The starting design is an antibody Fv modelled against a Kazal-like domain-containing protein from Actinomycetes, with loops from both chains resting on the target.

Target sequence, possibly one domain of the protein: MTRVINGLGDRMLSALLRTAEAGACVPENGQSCGTVTCSGGYCASDGRWYQKYCKAKFNCYGSCLSTGVFDRYQRTQAVC

Starting design: VH: EVQLVESGGGLVQPGGSLRLSCAASGFTLSDYWIHWVRQAPGKGLEWVASILPSRGKISYADSVKGRFTISADTSKNTAYLQMNSLRAEDTAVYYCARGHAPVGLVGTSYQNYWGQGTLVTVSS VL: DIQMTQSPSSLSASVGDRVTITCRASQSISYNLAWYQQKPGKAPKLLIYSADNLQSGVPSRFSGSRSGTDFTLTISSLQPEDFATYYCQQEYSFPPTFGQGTKVEIK

Predicted starting complex, target first:
Amino acid sequence: MTRVINGLGDRMLSALLRTAEAGACVPENGQSCGTVTCSGGYCASDGRWYQKYCKAKFNCYGSCLSTGVFDRYQRTQAVC
Amino acid sequence: EVQLVESGGGLVQPGGSLRLSCAASGFTLSDYWIHWVRQAPGKGLEWVASILPSRGKISYADSVKGRFTISADTSKNTAYLQMNSLRAEDTAVYYCARGHAPVGLVGTSYQNYWGQGTLVTVSS
Amino acid sequence: DIQMTQSPSSLSASVGDRVTITCRASQSISYNLAWYQQKPGKAPKLLIYSADNLQSGVPSRFSGSRSGTDFTLTISSLQPEDFATYYCQQEYSFPPTFGQGTKVEIK
């Protein structure tokens, strides 16, 4: 049975073959992607919550996730 | 609203075939990792296969390689799992899930969505 | 493949108890770990991503932490609606792998 329906079908078959040869992770895996929120924070003397941010890297799927390495505390609008 | 709806499950004899569908709405399916995850009755979660259509990435669990084929039809915003040479141990509820969007959704929170599941029973 | 060893397999606890579930990865996965809650007959629901980030809409009694390859999900004050099975999953590499699950029963 042919799996080719249209040009998208052909691209999907070609992608399958490339994936089998090259591995599944996106090429950005392990690259820095800036910072994201991570667990923690504090109430400062100005009455606002300061949210912790951590350095981030792309994972195997290409999502930008925390590495746990501290970057900064950022003032938020939340009151303590 | 993001939704994923699985269909195509049913009762099939060993050696048979089924095609599962995962119809997506509220997002462009080709931009996201789409995962098939199964759960045998009373058992834990087992990853089956993944596709990232925009990047042409596909991966399979060793237990299904050569028997299952994951694909997507971007014009229908639908992913598929073609299951051939089915065995009793493939009996499970099959979920599709939207995973990460690689690079290009910088700074957004992770959003994970699952369908309701479709039951596949492989039995004589 | 990265093995995720989850403990305990089950536990019984009372409403208000502090509950701790652990997952150990067979190698370093950095912070690439998610926690899911699953109730009978339902799809899994994401609670924690990146080891310690609470998903939007999840009650603050849930928290995650990491020490090396050991990961912990904590429920600070168990509620009746927390009766469920909990799974960890590594997101470090393919194949993504789940722990075997922890069933939490309310006394």

Heavy-chain residues carry H:, light-chain residues L:, and target residues no prefix, with sequential numbering along each chain. The structures and the direction of each binding change are computed predictions, unconfirmed by measurement.

H:Trp33, H:His35, H:His100 and L:Phe94 gather around Tyr61, in a target loop. CDR-H2 reaches Gly23, Ala24, Cys25 and Glu28, while CDR-L1 and CDR-L2 meet Ser39 and the stretch from Ser66 to Gly68. Each step mutates the working design, the best so far, and is compared with it.

What does H:K57Y do in CDR-H2? The lysine hydrogen-bonds to the backbone of Gly23 and Cys25 and lies against Ala24. In silico the mutant is level with the starting design, which stays. The pose shifts and tyrosine rests on Val26, so ring packing may offset the lost hydrogen bonds.

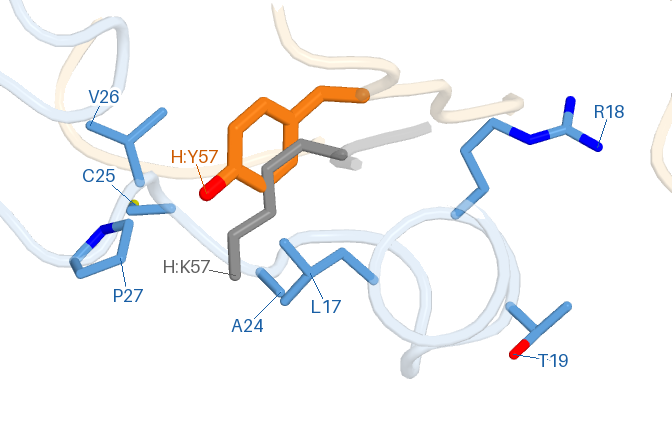
H:K57Y near Ala24, Cys25 and Val26, with the old side chain gray, the new one orange and target residues blue. Only one of the repeated predictions is pictured each time, with dashes for its possible hydrogen bonds; only those that persist from model to model count as bonds in the text.

How does H:V106T fare in CDR-H3, where valine has no lasting contact with the target? It outperforms in silico and enters the working design. Threonine settles against the strand residues Cys33 and Phe58. H:Tyr110 now meets Leu65, and L:Glu91 and L:Ser93 gain backbone hydrogen bonds to Asn59 and Tyr61, though H:His100 stops packing on Tyr61. Threonine resembles valine in shape, so its polar hydroxyl may be what helps the loop sit here.

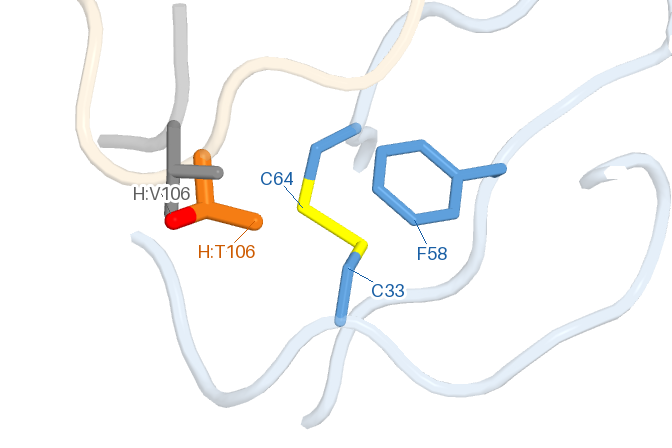
H:V106T beside Cys33, Phe58 and Cys64.

What follows from L:Y92F, at a CDR-L3 tyrosine that only grazes Cys60? The computed result is a tie, and tyrosine stays. Phenylalanine brushes Asn59 and Cys60, suggesting that the hydroxyl contributes little.

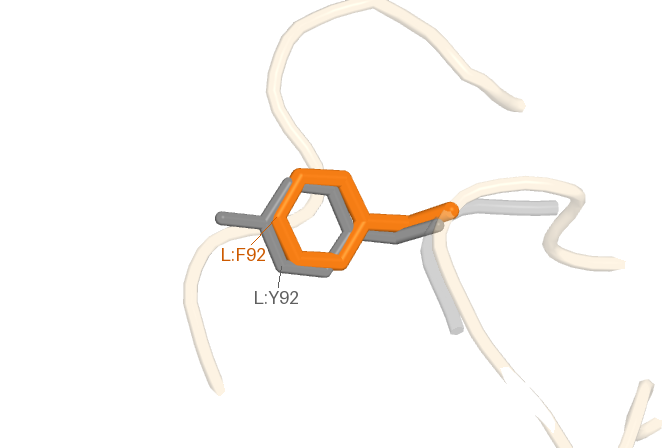
L:Y92F, with no target residue close enough to draw.

What about L:N53T in CDR-L2, where asparagine skims Thr37, Cys38 and Ser39? This mutant outperforms the working design in silico and replaces it. Threonine makes only faint contact with Cys38 and Ser39, and elsewhere H:Lys57 gains packing on Cys25. The local contacts do not explain the gain.

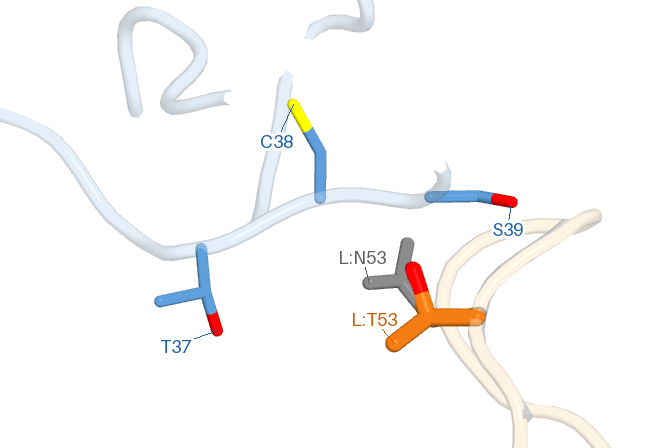
L:N53T beside Thr37, Cys38 and Ser39.

How does the model respond to H:Y110V? This CDR-H3 tyrosine lies against Leu65, on a target strand. The mutant underperforms in silico and is dropped. Valine hardly reaches Leu65, although L:Tyr49 now packs there. The short side chain probably covers the leucine less well than a broad ring.

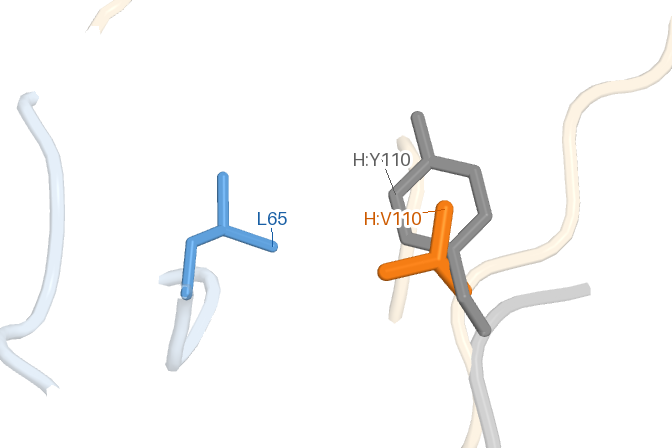
H:Y110V beside Leu65.

What happens with H:R55F, at the CDR-H2 arginine that forms a salt bridge with Glu28? It underperforms by a wide margin in silico, so arginine remains. Phenylalanine finds no stable contact, and H:Lys57 loses its hydrogen bond to Gly23. A neutral ring cannot pair with a carboxylate, which likely costs this loop an anchor.

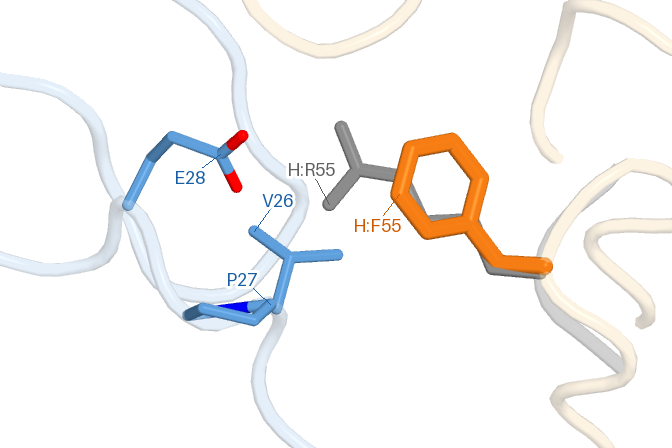
H:R55F near Val26, Pro27 and Glu28.

Where does L:Y31F lead? The CDR-L1 tyrosine rests on Thr67 and Gly68. The prediction is essentially unchanged, as is the working design. Phenylalanine covers the same loop residues, so the ring appears to supply the contact without needing a hydroxyl.

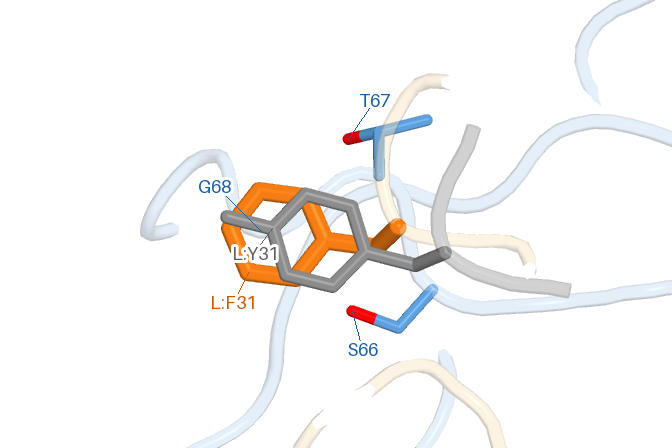
L:Y31F beside Ser66, Thr67 and Gly68.

What comes of L:S93F in CDR-L3, where serine has a backbone hydrogen bond to Tyr61? In silico it underperforms heavily and is set aside. Phenylalanine keeps that bond and adds packing on Cys25 and Cys60. However, H:Lys57 loses its packing on Cys25 and Val26, and H:Val103 trades Val26 for Glu28 and Phe58, while H:His100 returns to Tyr61. The bulky ring may disturb how the heavy chain fits.

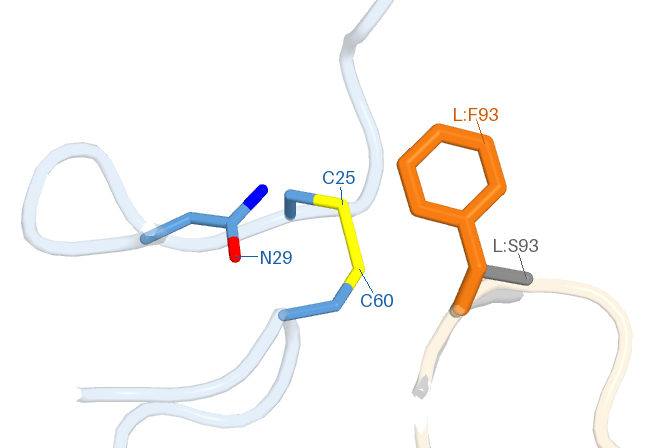
L:S93F near Cys25, Asn29 and Cys60.

How does L:F94L compare? This CDR-L3 phenylalanine nestles against Ala24, Cys60 and Tyr61. The mutant strongly underperforms in silico, and phenylalanine is retained. Leucine touches the same residues, but H:Lys57 loses its bond to Gly23 and its packing on Cys25 and Val26. A flat aromatic ring may fill this site in a way that a branched side chain cannot.

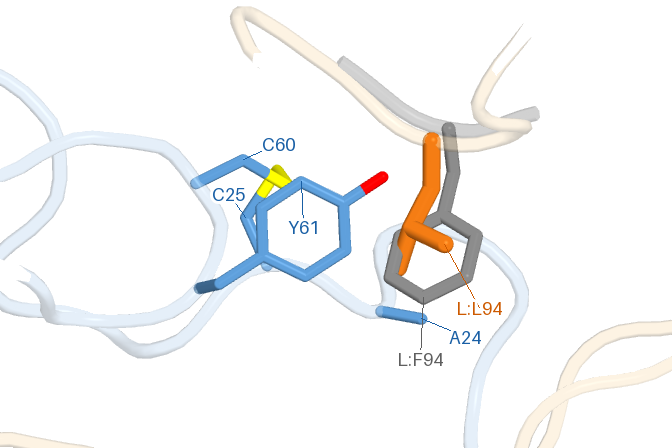
L:F94L near Ala24, Cys25, Cys60 and Tyr61, with the old binder overlaid on the new pose.

What is the effect of L:S30Y, at a CDR-L1 serine in slight contact with Thr67? It underperforms in silico and is not kept. Tyrosine finds no steady partner, so it seems to add bulk for no return, though the contacts show no clear cause.

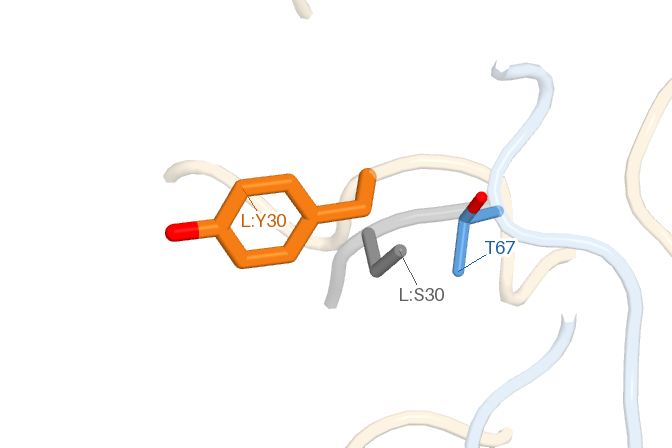
L:S30Y beside Thr67.

What does H:H100A bring to CDR-H3? In the working design, the histidine only brushes Ser63. In silico the alanine version underperforms, so histidine stays. Alanine grazes Tyr61 and Ser63, and H:Lys57 loses its packing on Cys25. Histidine may fill space or support the loop despite its faint target contact.

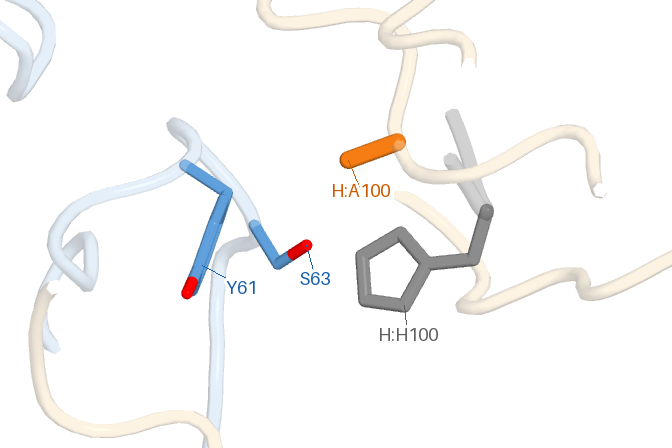
H:H100A near Tyr61 and Ser63, with the old binder overlaid on the new pose.

How does L:S93P play out, at the serine with the backbone hydrogen bond to Tyr61? It underperforms sharply in silico and is discarded. Proline holds no steady contact, and L:Glu91 loses its backbone bond to Asn59, although L:Tyr49 gains Leu65. Proline lacks an amide hydrogen and restricts the backbone, which probably spoils the loop's bonding geometry. Together with the phenylalanine result, this suggests a need for a small residue with an ordinary backbone.

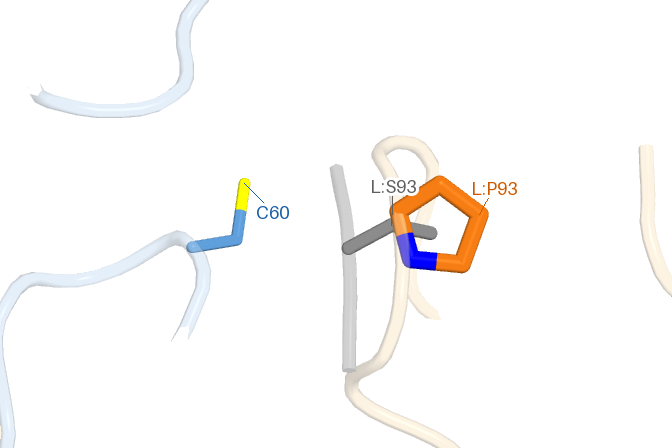
L:S93P near Cys60.

What changes with H:T106S? The threonine now lies against Cys33, Phe58 and Cys64. The two designs perform about equally in silico, and threonine is carried forward. Serine keeps both cysteines but loses Phe58, and H:Lys57 stops packing on Cys25. The methyl group seems dispensable, consistent with the hydroxyl being the advantage over valine.

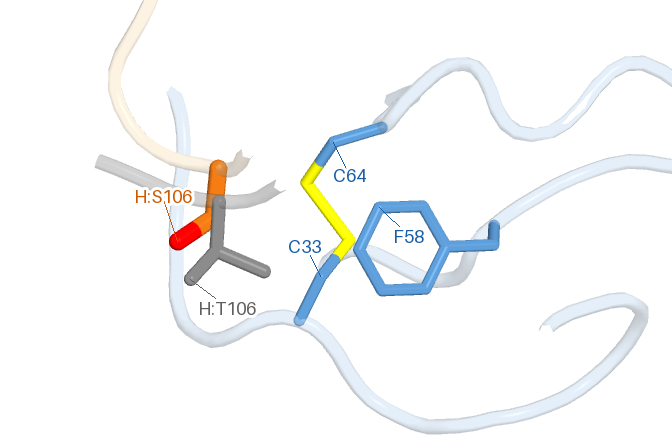
H:T106S beside Cys33, Phe58 and Cys64.

What results from H:L52P, at a CDR-H2 leucine that lightly touches Val26? The mutant underperforms greatly in silico, leaving the working design as it is. Proline has no lasting contact, the pose shifts, and H:Lys57 loses its bonds to Gly23 and Cys25. New contacts with Tyr61, Gly62 and Leu65 apparently do not compensate. Proline probably distorts the loop that presents H:Arg55 and H:Lys57.

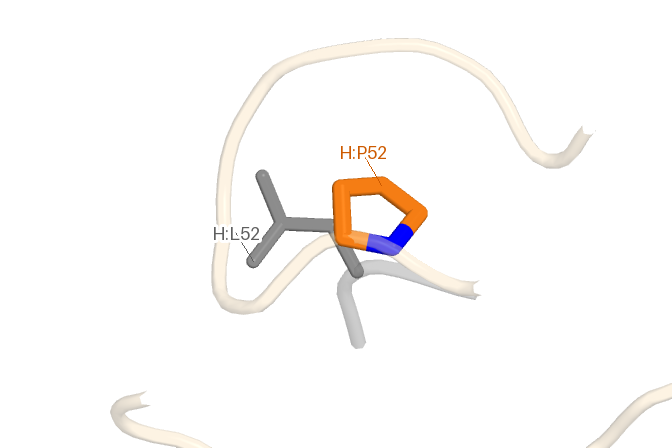
H:L52P, with the old binder overlaid on the new pose and no target residue close enough to draw.

How does L:P96T turn out, where the CDR-L3 proline presses against Tyr61? In silico it underperforms by a large margin, and proline stays. Threonine scarcely touches Tyr61, though L:Glu91 now packs there. H:Lys57 loses its packing on Cys25 and Val26, and L:Asp52 its backbone bond to Ser39. This proline likely provides both a nonpolar surface for the tyrosine and a firm loop shape.

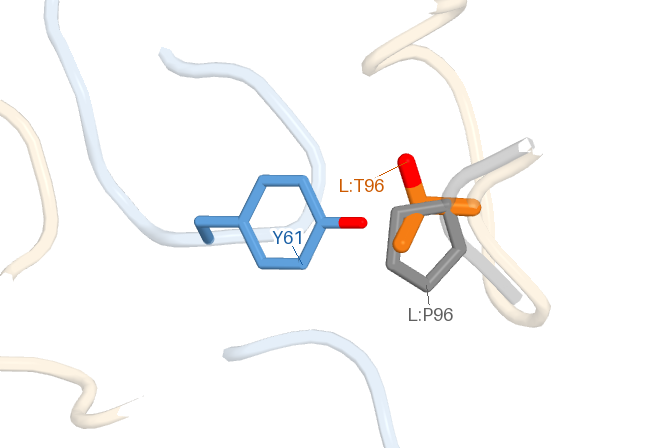
L:P96T beside Tyr61, with the old binder overlaid on the new pose.

The best design overall carries H:V106T/L:N53T. It far outperforms the starting design in silico, and its predicted interface is moderately confident.

Final design: VH: EVQLVESGGGLVQPGGSLRLSCAASGFTLSDYWIHWVRQAPGKGLEWVASILPSRGKISYADSVKGRFTISADTSKNTAYLQMNSLRAEDTAVYYCARGHAPVGLTGTSYQNYWGQGTLVTVSS VL: DIQMTQSPSSLSASVGDRVTITCRASQSISYNLAWYQQKPGKAPKLLIYSADTLQSGVPSRFSGSRSGTDFTLTISSLQPEDFATYYCQQEYSFPPTFGQGTKVEIK

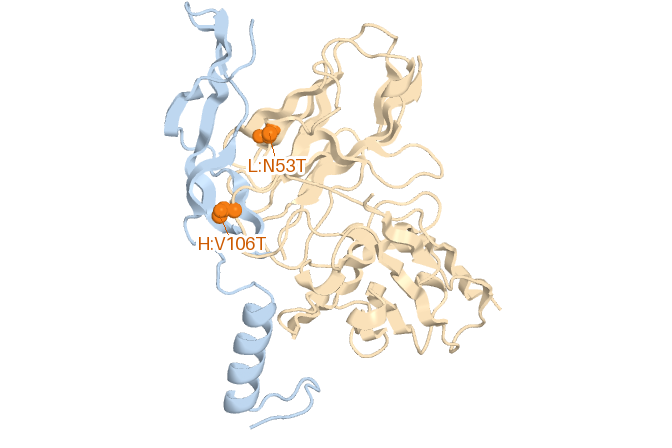
The final complex, with the target pale blue, the binder pale orange and the side chains that differ from the start as orange spheres.

The predictions favor a binder that surrounds Tyr61 with rings, from H:Trp33, H:His35, L:Phe94 and L:Pro96, with a small serine at L:93 allowing backbone bonding. They also favor a positive H:Arg55 opposite Glu28, a large aromatic at H:110 over Leu65, and a small hydroxyl-bearing residue at H:106 beside Cys33 and Cys64. Threonine at L:53 and histidine at H:100 are preferred for less evident reasons. Tyrosine and phenylalanine serve about equally at L:31 and L:92, as do lysine and tyrosine at H:57.

The changes to avoid, by these predictions, are removing the charge at H:55, replacing the rings at L:94, L:96 or H:110, adding aromatic bulk at L:30 or L:93, and introducing proline at H:52 or L:93.